# Side-chain swaps in a minibinder for a Paenibacillus ferredoxin subunit

The target is the nitrite reductase/ring-hydroxylating ferredoxin subunit from Paenibacillus, or possibly one domain of it.

Target sequence: MNDHDEHAYRIIASVDEITSFPATITIDRDPFFLVQTGEDAEGYRLVSAICPHAGGLVRQHENELICPLHFWAFDPLTGESTNVPGERLECQPVEVRDGHYTIRTNA

Starting binder: SYTLAQVERYAGIVYTWDIDDGIFYTDAEVDFLANDFIAVEGGYSLEEQDRIREIRLRVYREVLAEWKRRN

Folding the sequences together gives this model.
């Protein structure tokens, strides 16, 4: 039975395409970071690169993700802001399936 | 709110990105960005606001000078 239940999964990258983390990925013109949080198939996360404050494009500097508009900074593994309490980048889990990074499309 | 040292550090990072991407500012534009930051973040005394404006302009000039040495 090929029933992976009725939820859809979307391939966002091949494992062979990604040589280091975090990796920048664009999905439907929206920017994200693919991050490794562990070594198993469920040790990955997709982190939005759009700042929740004013929509600035977040970029990585060393171990931080930083919005250039008002200097909101975020932890690249969790998406939580390190300098604005209670704020965060949107995140969703990523699973490796058959050699691909995937996300659920109806969650 | 950010300390003045944090403002200095982040400004340096962001201006480096801007200049490397080919975006350059006049002094008036840097001052505008500083005033926007002050208004949005809030909570700074008038003295701190003045220091933020001075820091951001100084940092921009330093980053620009370093870029010019590189290029």
């Amino acid at each position: 039975m090929n029933d992976h239940d009725e939820h859809a999964y979307r391939i966002i990258a091949s494992v062979d395409e990604i040589t280091s983390f975090p990796a920048t990925i664009t999905i439907d013109r929206d920017p994200f970071f693919l991050v490794q949080t562990g070594e198993d198939a469920e040790g990955y996360r997709l982190v939005s690169a759009i700042c929740p404050h004013a929509g600035g494009l977040v970029r990585q500097h060393e171990n931080e993700l930083i919005c250039p508009l008002h200097f909101w900074a975020f932890d690249p593994l969790t998406g939580e802001s390190t300098n604005v309490p209670g704020e965060r980048l949107e995140c969703q889990p990523v699973e490796v399936r058959d050699g691909h990074y995937t996300i659920r499309t109806n969650a | 709110s950010y300390t003045l040292a944090q403002v200095e550090r982040y400004a340096g990072i962001v201006y480096t990105w801007d200049i490397d991407d080919g975006i350059f500012y006049t002094d008036a534009e840097v001052d505008f960005l500083a005033n926007d930051f002050i208004a949005v973040e809030g909570g700074y005394s008038l003295e701190e606001q003045d220091r933020i404006r001075e820091i951001r302009l100084r940092v921009y000039r330093e980053v620009l000078a370093e870029w010019k040495r590189r290029n």

Every structure and binding outcome here comes from computation rather than experiment.

## Helices 2 and 3, around the target's H70 and F71

The first design, E41M in the binder's second helix, likely leaves complex formation unaffected, going by the prediction. The glutamate hydrogen-bonds to the target's W72. Methionine gives that up and rests against the target's H70, while the binder's Y2 picks up a hydrogen bond to the target's N83. These changes may offset one another, or the position may simply matter little. The parent, meaning the best design so far and the base for the next swap, is still the starting sequence.

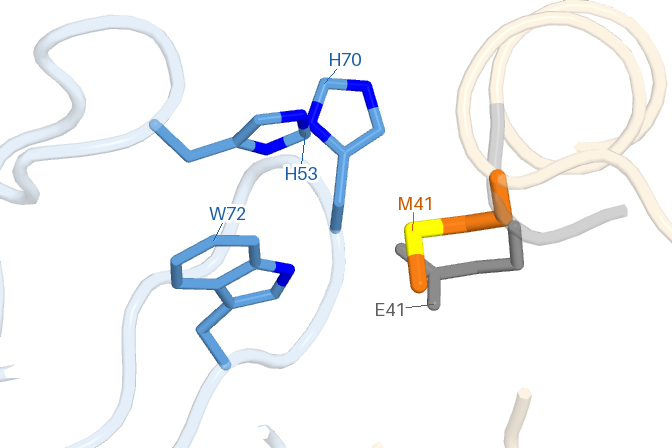
E41M beside the target's H53, H70 and W72, with the old side chain in gray, the new one in orange and target residues in blue. In every panel, a dashed line is a polar contact in that particular model; the description keeps to bonds found in a majority of the models.

Here's my read on R56Y, in helix 3: probably no real difference in predicted affinity. Arginine lies against the target's F71, and tyrosine does the same. Both offer a flat surface to an aromatic ring, so I infer that this contact has no particular need for a positive charge. The parent keeps R56.

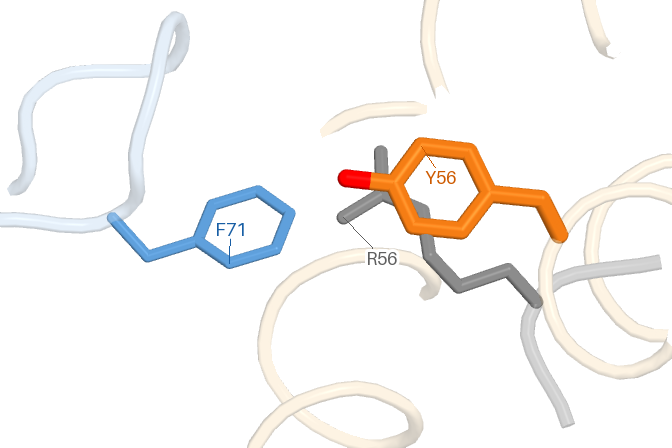
R56Y next to the target's F71.

Status of V40M, in helix 2: predicted affinity improved over the parent. Valine touches only the target's H70, whereas methionine also reaches the target's H53, and the binder's neighboring E41 now settles against H70 too. A longer, flexible, nonpolar side chain seems well suited to spanning these loop histidines. M40 is carried forward in the new parent.

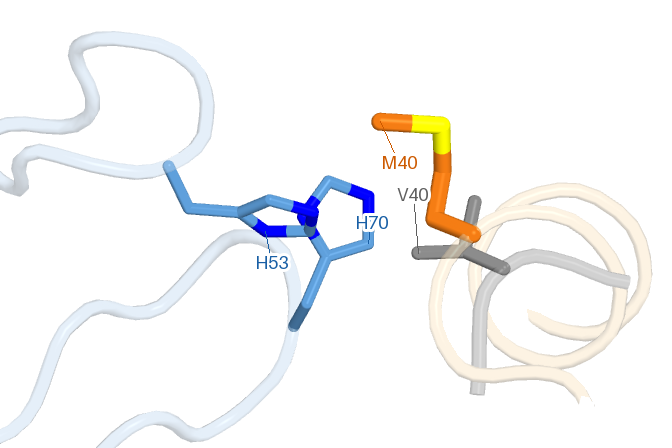
V40M with the target's H53 and H70.

## Helix 1 and the target's strands

R9Q, in helix 1, likely disfavors complex formation, and by a large predicted margin. Arginine forms a salt bridge with the target's E64. Glutamine, shorter and neutral, finds no lasting partner, and the binder's Y10 also comes away from the target's A73. The charge pair probably both attracts the target and helps seat this stretch of helix, so R9 stays.

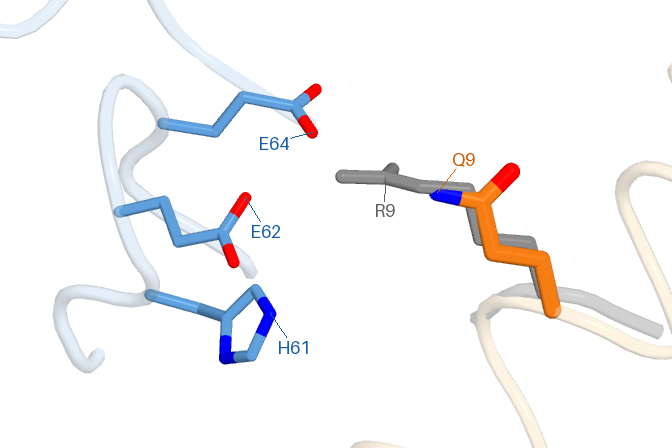
R9Q near the target's H61, E62 and E64.

My read on A11R, also in helix 1: probably a large loss in predicted affinity. Alanine's methyl group sits against the target's F71. With arginine there, the binder cannot be placed on the target with confidence, leaving no new contacts to interpret. My guess is that a long, charged side chain is hard to accommodate so close to that ring. The swap is dropped.

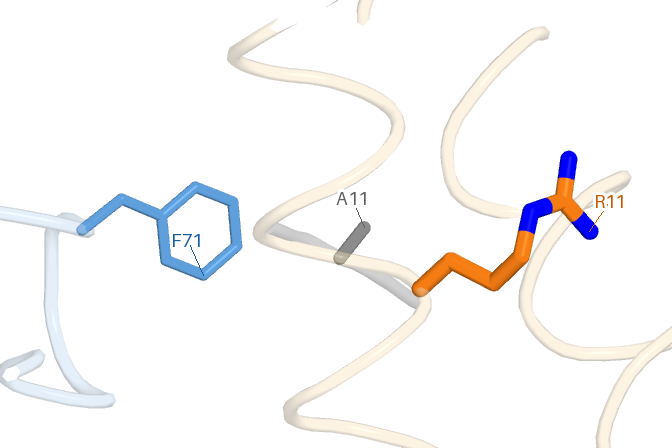
A11R laid onto the parent's pose, beside the target's F71.

Status of I13T, further along helix 1: predicted affinity sharply diminished versus the parent. Isoleucine nestles against the target's H61 and I66, while the threonine design yields no trustworthy binding arrangement. Both residues branch at the beta carbon, but threonine is smaller and carries a hydroxyl, which suggests that this patch needs nonpolar bulk. I13 remains.

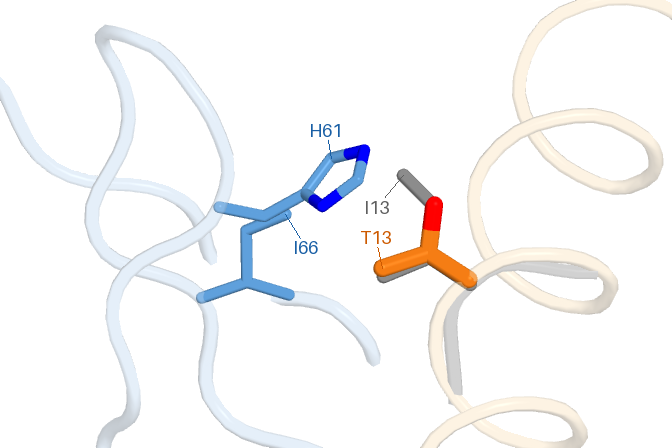
I13T with the target's H61 and I66.

Y10R is predicted to strongly disfavor complex formation. From helix 1, the tyrosine hydrogen-bonds to the target's E64 and covers its I66, F71 and A73. Arginine holds on to F71 alone, touching it and hydrogen-bonding to its backbone. You might expect a salt bridge with E64, but none appears. The swap seems to trade broad nonpolar coverage for a charge with no partner, and the parent keeps Y10.

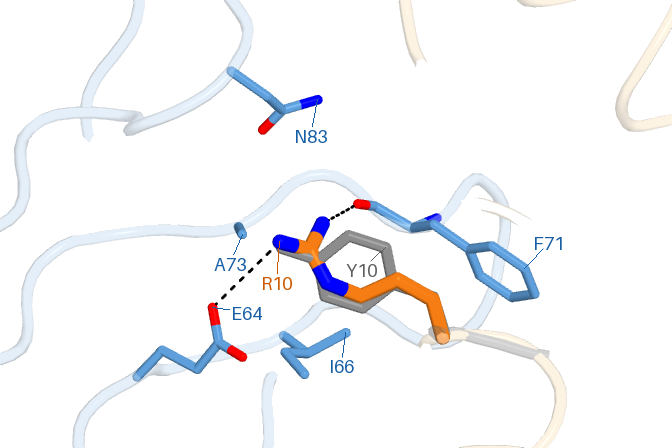
Y10R among the target's E64, I66, F71, A73 and N83.

## The target's loop residues H53, P68 and H70

Here's my read on M40Y, back in helix 2: probably a loss in modelled affinity. Tyrosine reaches the target's H53 and H70 just as methionine does, but the binder's E41 no longer leans on H70. With the direct partners unchanged, the contacts explain little. A rigid ring may fit these histidines less comfortably than a flexible chain. M40 stays.

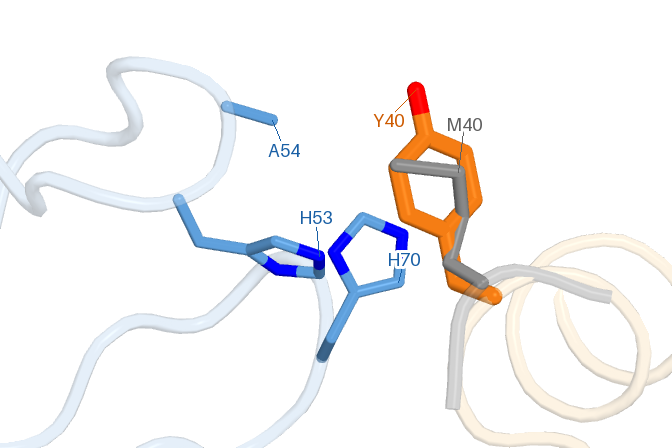
M40Y beside the target's H53, A54 and H70.

Status of V14I, in helix 1: predicted affinity greatly diminished versus the parent. Isoleucine still meets the target's P68 and F71, as valine does, and the losses show up elsewhere. The binder's Y2 loses its hydrogen bond to the backbone of the target's W72, and the binder's Y10 and A11 part from the target's A73 and F71, respectively. I infer a fit so snug that an extra methylene group shifts the surrounding interface. V14 is kept.

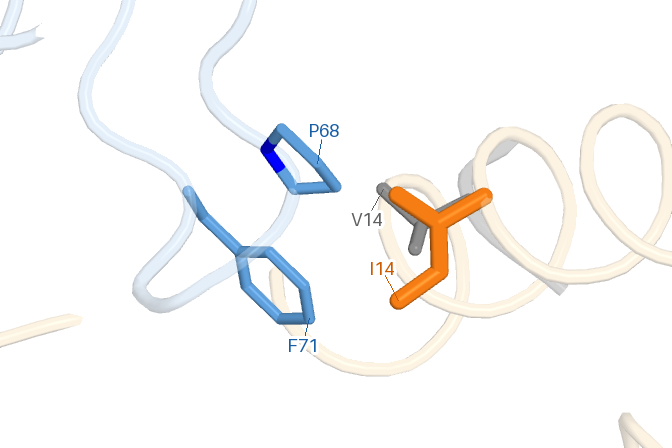
V14I against the target's P68 and F71.

W17G likely disfavors complex formation, with a steep predicted drop. In the parent, this helix 1 tryptophan spreads across the target's R59, H61, I66 and P68. The glycine design has no reliably modelled complex. Glycine removes the whole indole surface and also tends to destabilize helices, and either effect could be responsible. The parent retains W17.

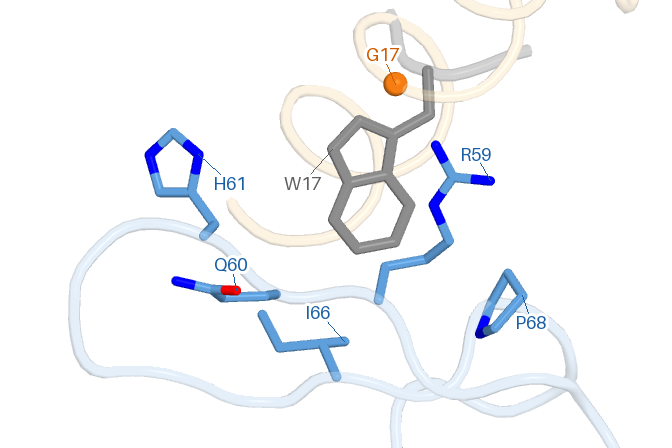
W17G with the target's R59, Q60, H61, I66 and P68.

My read on E41D, in helix 2: probably no real change in predicted affinity. Glutamate touches the target's H70 and hydrogen-bonds to its W72, while the shorter aspartate makes no persistent contact at all. Together with E41M, this suggests that the hydrogen bond is worth little, perhaps because water serves those polar groups about as well. E41 stays by default.

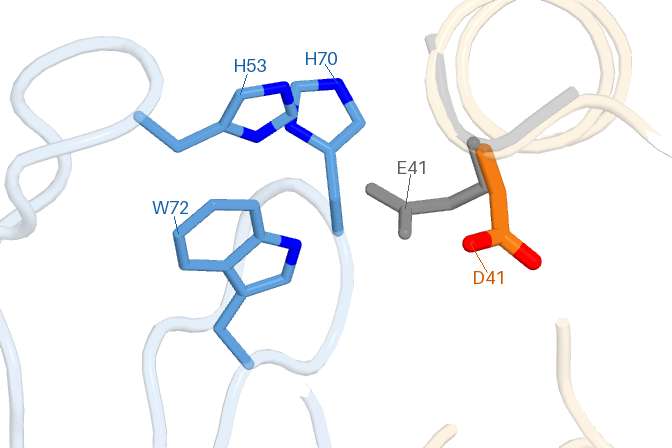
E41D near the target's H53, H70 and W72.

Status of V14F: expected affinity far below the parent's. The valine fits against the target's P68 and F71, but with phenylalanine the prediction settles on no convincing complex. Crowding is therefore only an inference, though it agrees with V14I. Both larger hydrophobic residues fare badly at this helix 1 position, and valine remains.

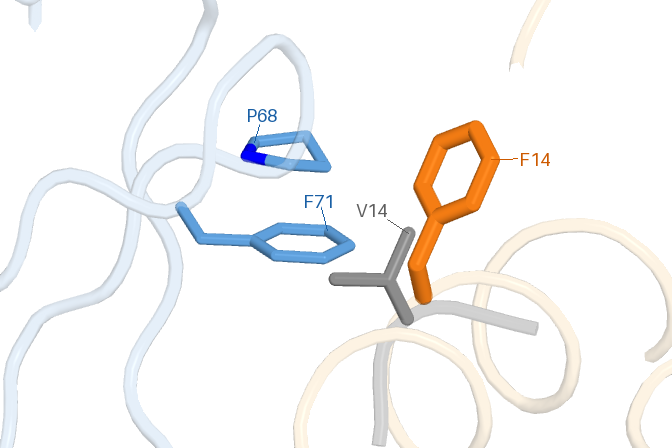
V14F beside the target's P68 and F71.

## Helix 1 and the binder's N-terminal loop

D21T, late in helix 1, likely disfavors complex formation, and the computed penalty is large. Aspartate pairs with the target's R59 in a salt bridge. Threonine has no charge to offer, and this design's placement on the target is too uncertain to read. The ion pair may pin down this end of the helix, next to where the binder's W17 touches the same arginine. D21 is kept.

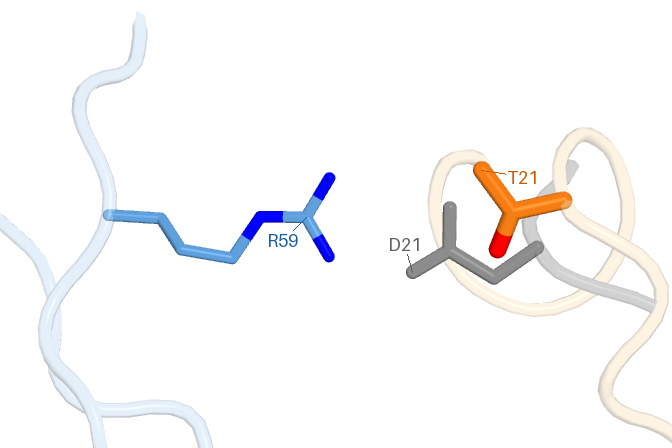
D21T laid onto the parent's pose, with the target's R59.

Here's my read on Y10L: probably a loss in predicted affinity. Leucine preserves contact with the target's I66 and F71, but gives up A73 and the hydrogen bond to E64. The binder's E41 also lifts off the target's H70. The drop is milder than with arginine, plausibly because leucine still covers part of the nonpolar patch without bringing a charge. The parent is unchanged.

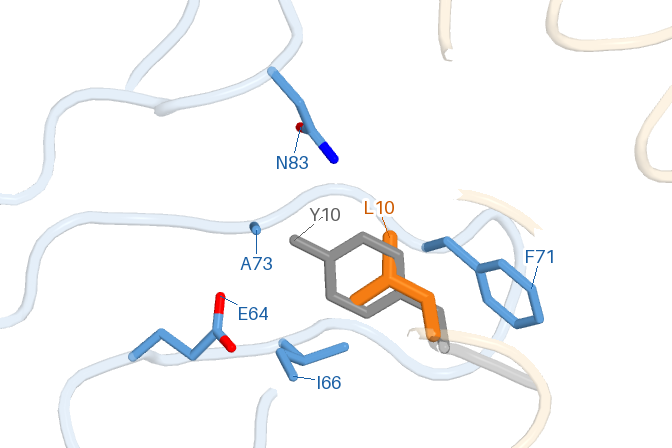
Y10L among the target's E64, I66, F71, A73 and N83.

Status of Y2M, in the binder's N-terminal loop: predicted affinity improved over the parent. Tyrosine hydrogen-bonds to the target's backbone at H70, F71 and W72, and lies against its F71 and N83. Methionine keeps only the nonpolar contact with F71, so the contacts alone don't explain the gain. Possibly a slimmer, more flexible chain lets the neighboring side chains settle more easily. M2 joins M40 in the new parent.

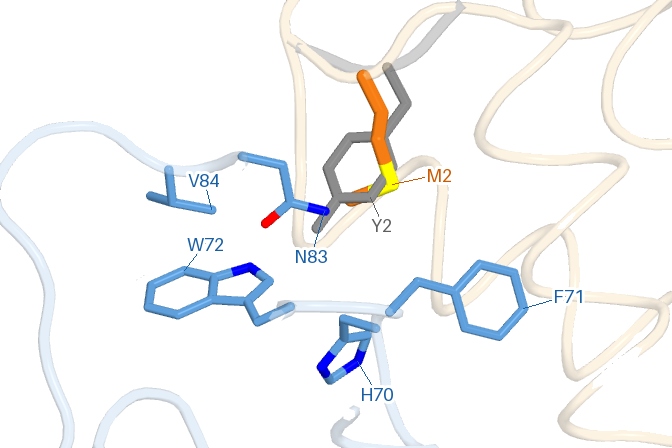
Y2M with the target's H70, F71, W72, N83 and V84.

D21E is predicted to leave complex formation essentially unaffected. Glutamate maintains the salt bridge that aspartate makes with the target's R59, despite its extra length. Set beside D21T, this suggests that the negative charge matters more than the exact reach of the side chain. With no clear gain, the parent keeps D21.

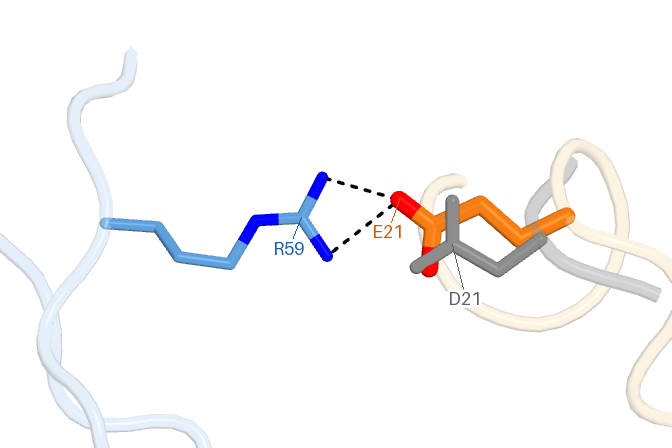
D21E facing the target's R59.

## Helix 1 over the target's F71

My read on Y10W: probably a loss in computed affinity. Like tyrosine, tryptophan hydrogen-bonds to the target's E64 and covers its I66, F71 and A73. It also reaches the target's N83, and the binder's W17 gains contact with the target's H61, though the packing that tyrosine has against E64 in this parent disappears. These changes give no clear reason for the drop. The larger ring may just be an awkward fit, and Y10 stays.

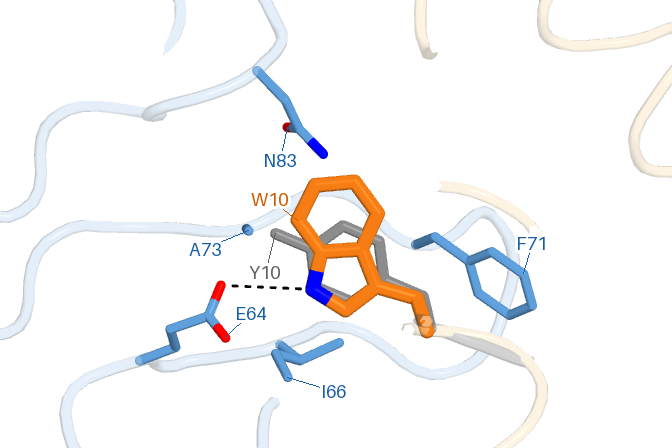
Y10W among the target's E64, I66, F71, A73 and N83.

Status of Y10L, now on the parent carrying M2: predicted affinity roughly retained. Leucine again touches only the target's I66 and F71, losing E64 and A73, and the binder's E41 again leaves the target's H70. This time, however, the binder's M2 extends to the target's N83, which may compensate. The earlier parent and this one differ only at position 2, so the cost of leucine at 10 appears to depend on what sits there. The swap is not carried forward.

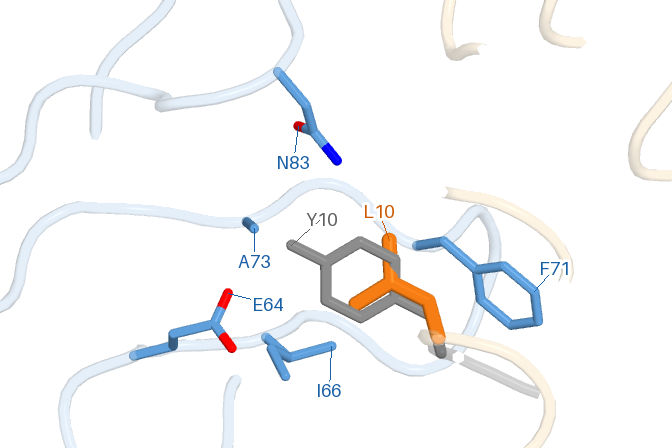
Y10L in the M2 parent, with the target's E64, I66, F71, A73 and N83.

A11K likely disfavors complex formation, by a wide predicted margin. Lysine still touches the target's F71, as alanine does, but over in helix 2 the binder's E41 loses its contact with the target's H70 and its hydrogen bond to W72. E41D sheds those same contacts with little effect, so here they are probably a symptom of a disturbed fit. Lysine and arginine are both long and positive, so I can't separate size from charge at position 11. The parent keeps its alanine.

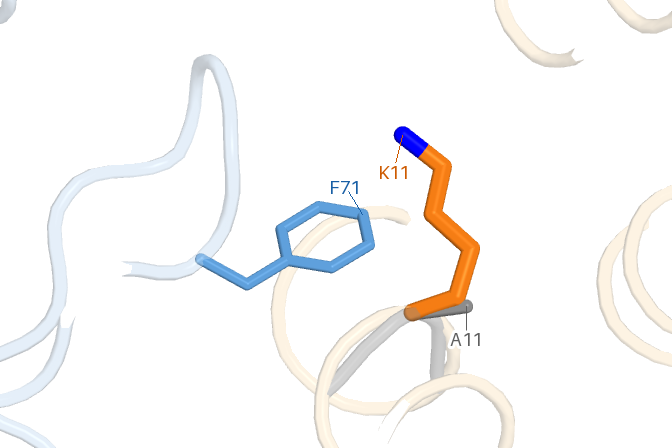
A11K next to the target's F71.

## The interface as a whole

The best design combines Y2M and V40M. It is predicted to bind far better than the starting sequence, and its interface is modelled with confidence.

Final binder: SMTLAQVERYAGIVYTWDIDDGIFYTDAEVDFLANDFIAMEGGYSLEEQDRIREIRLRVYREVLAEWKRRN

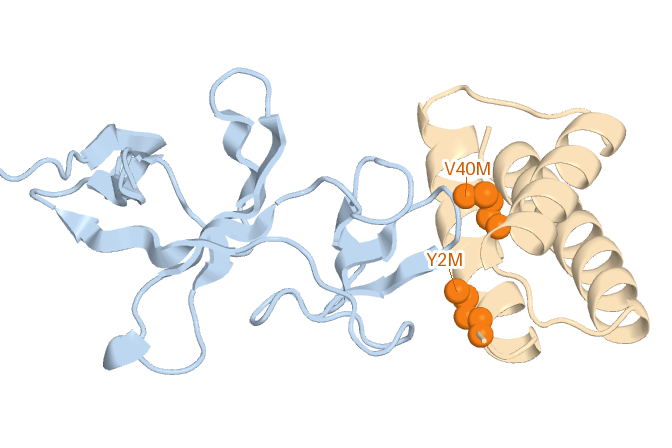
The final complex, with the target in pale blue, the binder in pale orange and the changed side chains, M2 and M40, as orange spheres.

The predictions favor a binder whose first helix lays a closely fitted, largely nonpolar face over the target's I66, P68 and F71. On the binder, that means a small alanine at 11, isoleucine's nonpolar bulk at 13, a compact valine at 14 and a broad tryptophan at 17. Complementary charges flank this face, with the binder's R9 meeting the target's E64 and either acidic residue at binder position 21 meeting the target's R59. Tyrosine is the dependable choice at binder position 10, where leucine keeps pace only alongside M2.

Around that core, the predictions prefer flexible methionines at binder position 2, against the target's F71, and at 40, across the target's H53 and H70. Binder positions 41 and 56 tolerate the swaps tried. What they disfavor in the binder is neutralizing 9 or 21, putting long positive side chains at 10 or 11, enlarging 14, stripping nonpolar surface from 13 or 17, and bringing in tryptophan at 10 or tyrosine at 40. For this target, the predictions appear to reward fit and matching charge more than added contacts.